The target is large ribosomal subunit protein uL23 from Methylobacterium radiotolerans.

Target sequence: MSADPRHYDIVVSPVITEKATNLTEQNKVVFRVAPKATKPQIKEAVEKLFDVKVTAVNTLVTKGKKKIFRGLRGQRSDVKKAIVTLAEGHTIDVTTGL

Starting binder sequence: DEDEEEFRRLSKAIRQNMLIWAIFMIRRALRKYGMSPDEAYAYLEREVKREVRSEKARRVLIHLIKKLIRAVKRNQ

All structures and binding effects described here are predicted by computation rather than measured.

## Design 1

Consider mutating the binder's Leu19 to Arg. Does predicted binding rise, fall or hold? It holds. Both side chains lie against the target's Val94 from helix 2, so arginine's hydrocarbon stem can probably stand in for leucine. The starting design remains the parent.

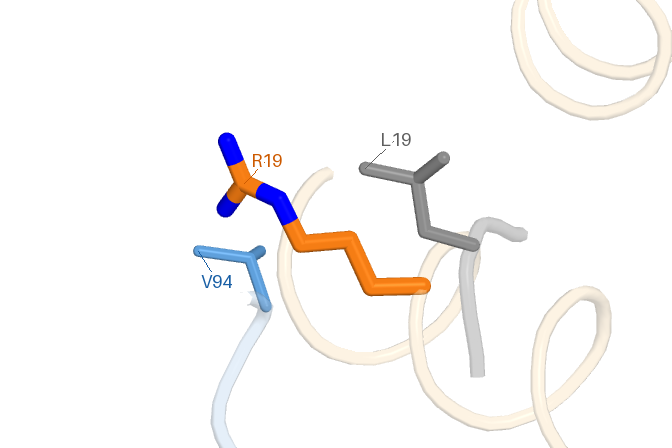
Leu19 to Arg beside the target's Val94, with the old side chain gray, the new one orange and target residues blue. The close-ups each come from a single predicted structure, whose polar contacts are dashed; the text goes by what most predictions agree on, which may be fewer bonds.

## Design 2

Which way does predicted binding move with Ala13 to Met and Arg28 to Glu? Sharply downward, and no reliable bound arrangement emerges. In the parent, Ala13 touches the target's Glu25, while Arg28 rests on its Tyr8 and hydrogen-bonds to its Val12 backbone. Glutamate cannot donate that bond, but methionine's bulk could also be responsible.

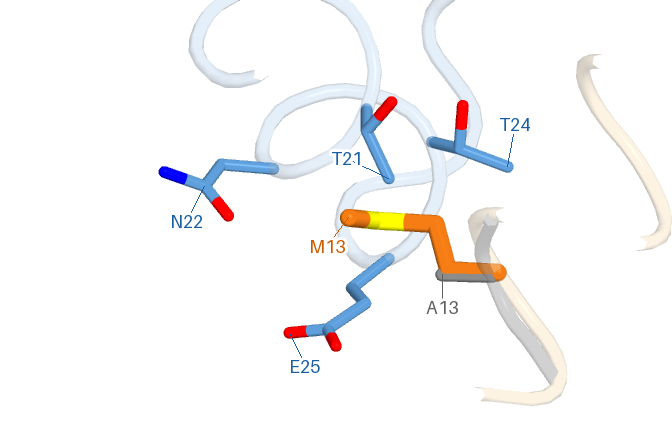
Ala13 to Met, overlaid on the parent's pose, near the target's Thr21, Thr24 and Glu25.

## Design 3

For the Ile20 to Leu variant, what change in binding is expected? Essentially none. Leucine keeps the target's Pro14 as a neighbor and trades Ile92 for Phe50 and Val94. This hydrophobic patch seems to accept either shape.

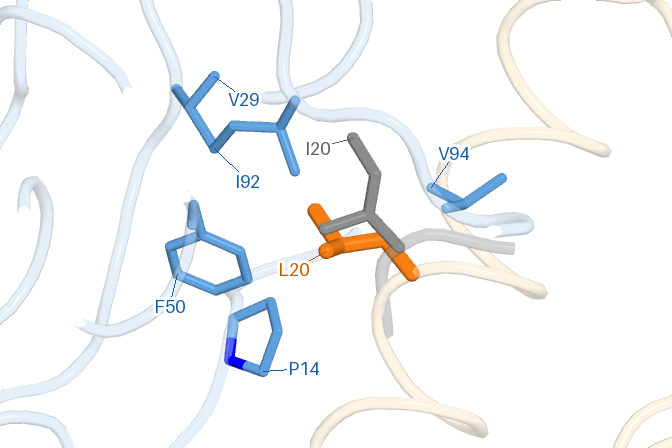
Ile20 to Leu among the target's Pro14, Phe50, Ile92 and Val94.

## Design 4

Is Ile14 to Met positive, negative or null for predicted affinity? Positive. Methionine meets the target's Thr21, as isoleucine did, and the binder's Ala13 gains contact with the target's Thr24. An unbranched, flexible side chain may let this stretch of helix 2 settle more closely. This design becomes the parent.

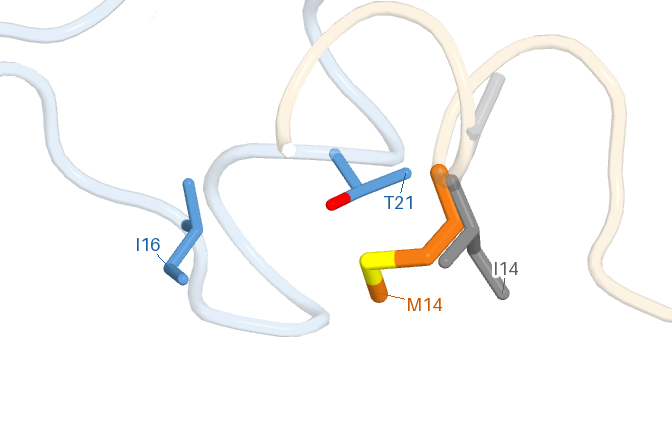
Ile14 to Met near the target's Ile16 and Thr21.

## Design 5

Take Ala71 to Glu. Does it raise, lower or preserve modelled binding? It preserves it. Neither residue at this helix 4 position makes lasting contact with the target, which probably explains why the added charge matters so little.

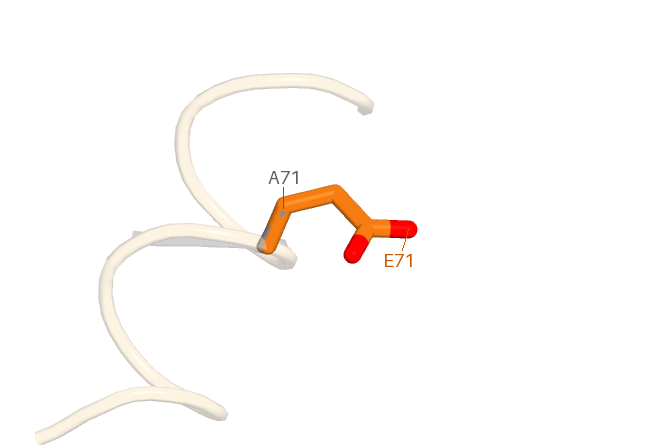
Ala71 to Glu, with no target residue near enough to draw.

## Design 6

Where does predicted binding go with Phe24 to Leu and Arg28 to Ala? Far down, with no dependable model of the complex. The parent's Phe24 nestles among the target's Tyr8, Val11, Val12, Ser13, Pro14 and Phe50. Leucine may fill that site poorly, and alanine lacks Arg28's reach and hydrogen-bonding group. Their separate costs are unknown.

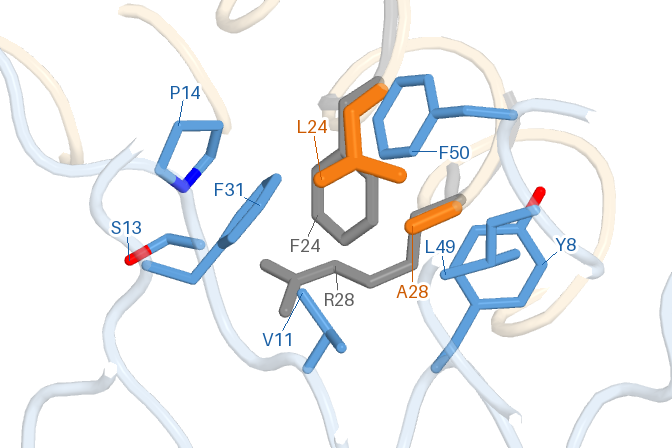
Phe24 to Leu and Arg28 to Ala, with the target's Tyr8, Val11, Pro14 and Phe50.

## Design 7

For the variant combining Asn17 to Ser and Ile20 to Leu, how does computed binding change? Hardly at all. Asn17 hydrogen-bonds to the target's Thr21 and Thr24 in the parent, whereas the shorter serine only grazes its Val15 and Ile16. Leu20 keeps the target's Pro14 and exchanges Ile92 for Val94. The asparagine's bonds appear dispensable, at least in this combination.

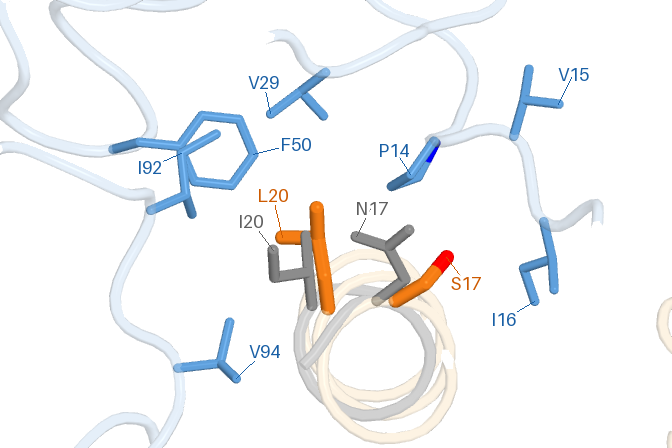
Asn17 to Ser and Ile20 to Leu near the target's Pro14, Val15, Ile16, Ile92 and Val94.

## Design 8

Would you rate Ile20 to Leu alone, now in the Met14 parent, as positive, negative or null for predicted affinity? Null, most likely. Leucine again sits against the target's Pro14, Phe50 and Val94. The binder's Asn17 loses its bond to the target's Thr24, another sign that this bond contributes little.

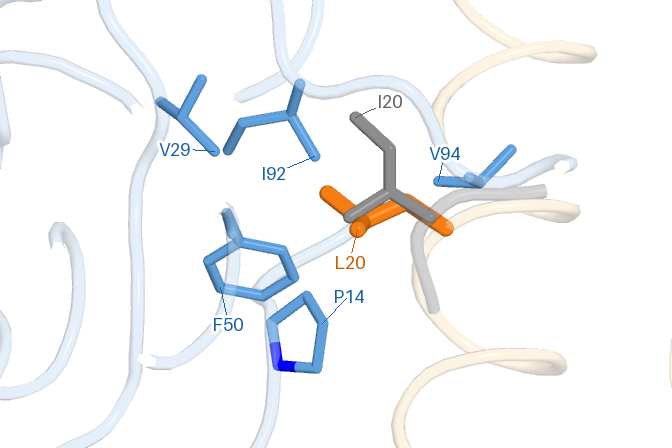
Ile20 to Leu beside the target's Pro14, Phe50, Ile92 and Val94.

## Design 9

Consider Phe24 to Ile with Arg28 to Leu. Do they raise, lower or preserve predicted binding? They lower it greatly, leaving the binder's placement uncertain. Hydrophobic side chains alone evidently cannot replace this pair, perhaps because they supply neither a broad ring beside the target's Pro14 and Phe50 nor a donor for its Val12 backbone.

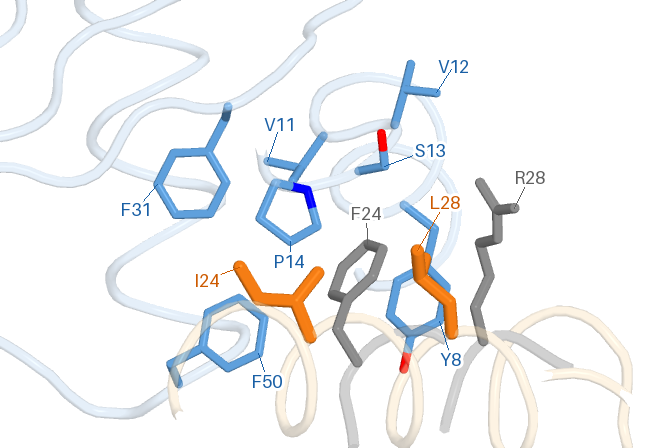
Phe24 to Ile and Arg28 to Leu near the target's Tyr8, Val12, Pro14 and Phe50.

## Design 10

Which direction does modelled binding take with Ala29 to Ser and Arg58 to Gln? Neither; it stays about flat. These positions, in helices 2 and 4, have no persistent contact with the target before or after mutation. Met14 remains the only change carried forward.

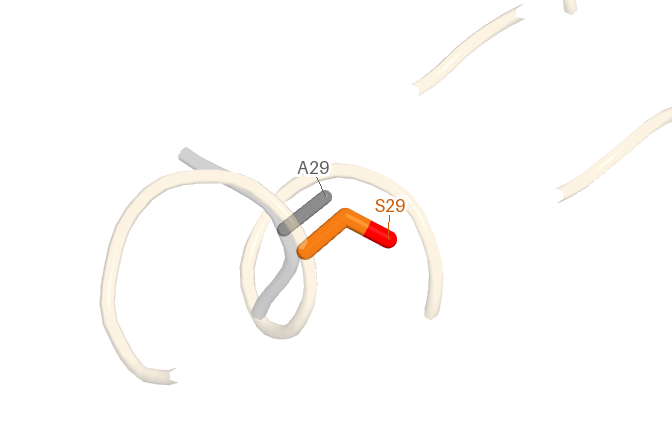
Ala29 to Ser, with no target residue within drawing range.

## Design 11

For the variant with Lys32 to Arg and Leu68 to Met, which way does predicted binding shift? Upward: it improves. The binder's Arg32 retains lysine's contact with the target's Tyr8 and salt bridge to Asp9, and also reaches Pro5. Met68, like the leucine before it, only brushes the target's Leu98. Arginine's broader tip is a plausible explanation, but neither mutation is tested alone. Both enter the new parent.

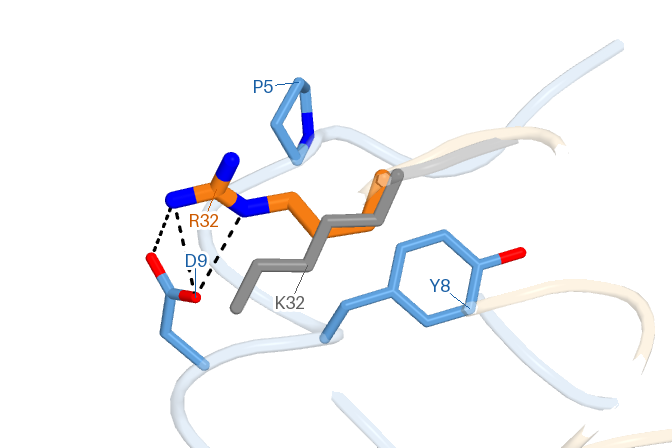
Lys32 to Arg by the target's Pro5, Tyr8 and Asp9.

## Design 12

How does Arg27 to Val rate for predicted affinity: positive, negative or null? Strongly negative. Arg27 hydrogen-bonds to the backbone of the target's Gly97, while valine merely skims its Tyr8 and Leu98. The binder's Ile26 also loses contact with Leu98, and its Arg31 no longer bonds to that residue's backbone. Arg27 thus seems to help secure the target's C-terminal tail.

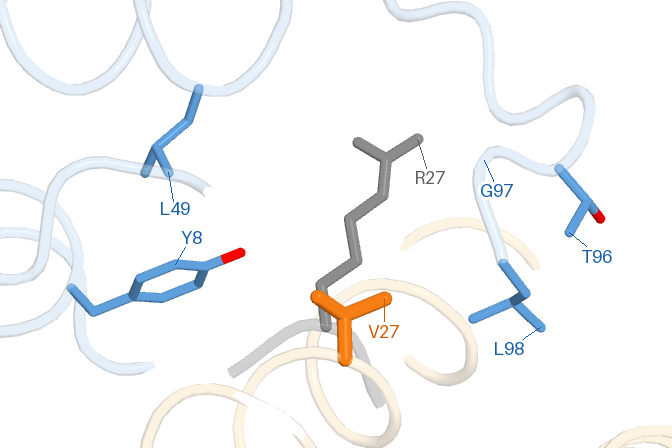
Arg27 to Val near the target's Tyr8, Gly97 and Leu98.

## Design 13

Suppose Ile26 changes to Leu and Arg28 to Glu. Does expected binding rise, fall or hold? It falls steeply. Leu26 still meets the target's Leu98, but Glu28 gives up Tyr8 and the Val12 backbone bond, keeping only a faint touch on Val12. The binder shifts, and its Asn17 leaves the target's Thr21 and Thr24 for Val15 and Ile16. Glu28 is the likelier cause, since its contacts change more, though it is not isolated.

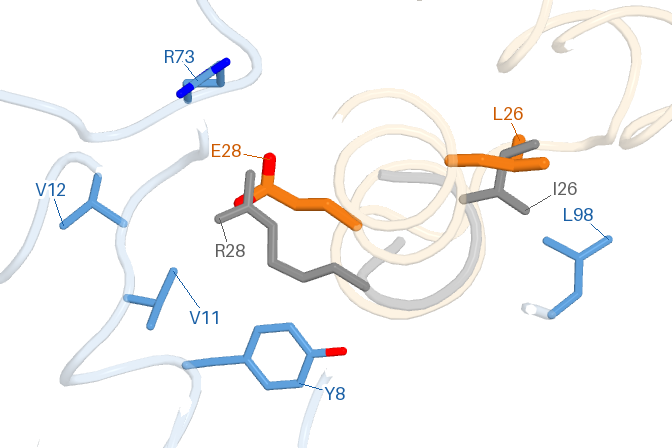
Ile26 to Leu and Arg28 to Glu, with the target's Tyr8, Val12 and Leu98.

## Design 14

Which way does computed binding move with Asn17 to Phe and Arg32 to Gln? Far downward, with no trustworthy bound structure. Since serine is tolerated at position 17, crowding near the target's Thr21 and Thr24 is a likelier problem than lost hydrogen bonds. Neutral glutamine also cannot form a salt bridge with the target's Asp9. Either mutation, or both, could account for the drop.

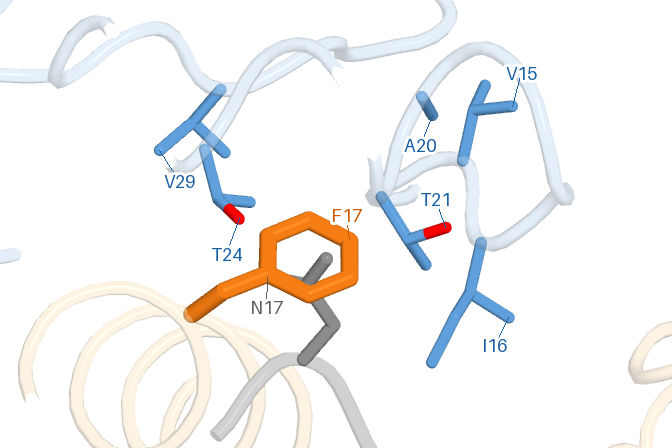
Asn17 to Phe near the target's Ile16, Thr21 and Thr24.

## Design 15

For the variant with Leu19 to Val and Arg28 to Tyr, what happens to predicted binding? It deteriorates greatly. Val19 keeps the target's Val94 and adds Asp93. Tyr28 still leans on the target's Tyr8 but makes no bond to the Val12 backbone, and the binder's Arg31 loses its bond to the target's Leu98. Position 19 has already tolerated a change, so suspicion falls mainly on position 28, where packing alone may not suffice.

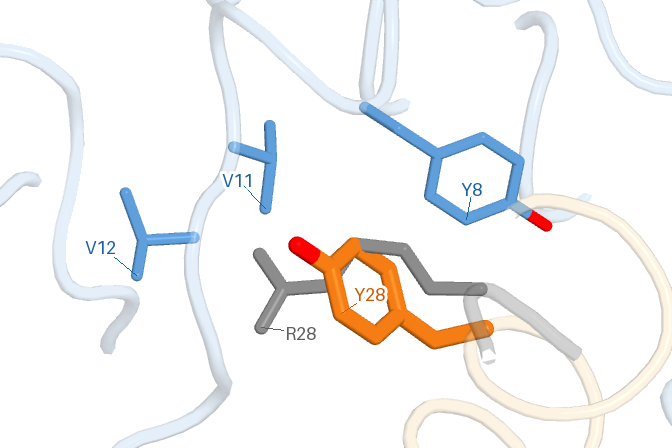
Arg28 to Tyr beside the target's Tyr8, Val11 and Val12.

## Design 16

Is Arg27 to Lys positive, negative or null for modelled affinity? Negative, though less so than valine. Lysine lies against the target's Leu98 but misses the Gly97 backbone bond, and the binder's Arg31 again loses its bond to Leu98. The charge is unchanged, which suggests that arginine's reach and hydrogen-bonding geometry matter. The parent is still Design 11.

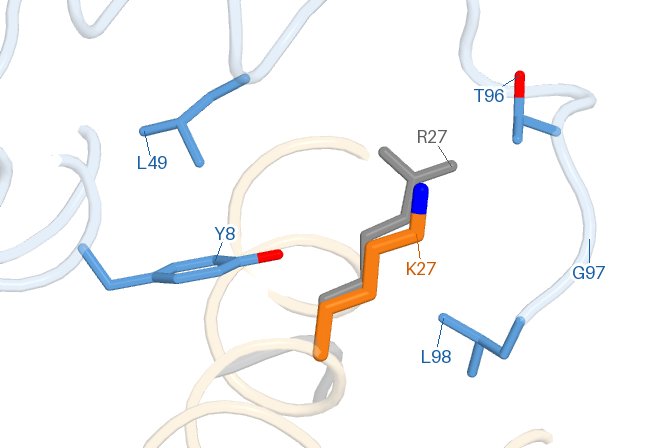
Arg27 to Lys near the target's Gly97 and Leu98.

## Design 17

Consider Glu51 to Gln in helix 3. Does it raise, lower or preserve predicted binding? It raises it. Glutamate lightly touches the target's Arg32, and glutamine is just as marginal, grazing that residue, Ser13 and Pro14. Elsewhere, the binder's Met25 gains the target's Pro14, and its Arg28 bonds to the Tyr8 backbone. These adjustments may help, but the binder's Arg50 also approaches the like-charged Arg32 of the target, so the contacts do not fully explain the gain. The mutation is kept.

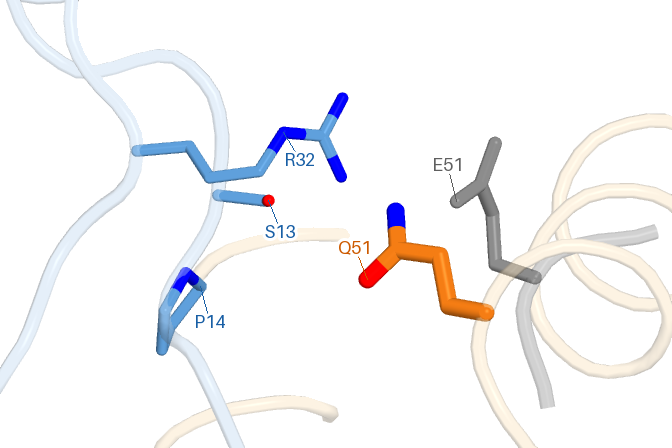
Glu51 to Gln near the target's Ser13, Pro14 and Arg32.

## What the target favors

Design 17 is the best overall, carrying Ile14 to Met, Lys32 to Arg, Glu51 to Gln and Leu68 to Met. It is predicted to bind far better than the starting design, with a confidently modelled interface.

Final binder sequence: DEDEEEFRRLSKAMRQNMLIWAIFMIRRALRRYGMSPDEAYAYLEREVKRQVRSEKARRVLIHLIKKMIRAVKRNQ

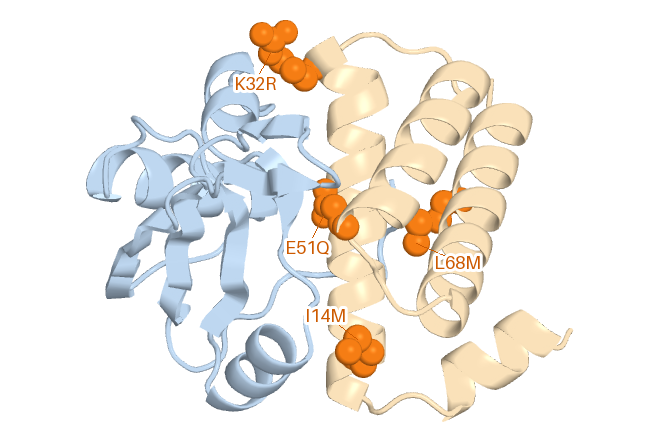
The final complex, with the target pale blue, the binder pale orange and side chains that differ from the start as orange spheres.

The predictions favor an interface carried by the binder's helix 2. Its hydrophobic center places Phe24 among the target's Tyr8, Val11 to Pro14 and Phe50, with Trp21 against Pro14 and Ile16. Ile or Leu serves at binder position 20, while Ile23 and Ile26 meet the target's Leu98.

Around that center, the predictions favor arginines: at binder position 27 for the target's Gly97 backbone, at 28 for its Tyr8 and nearby backbone, and at 32 for its Asp9. The evidence is clearest at 27, since positions 24, 28 and 32 change only alongside other mutations. Met at binder position 14 and Gln at 51 each improve predicted binding as single changes, while Arg32 and Met68 do so as a pair.

Binder positions 19, 29, 58 and 71 appear to allow some freedom, and 17 accepts a small polar residue. The predictions argue against replacing Arg27, even with lysine, and against combinations that remove Arg28, shrink Phe24, or pair a bulky residue at 17 with loss of the charge at 32.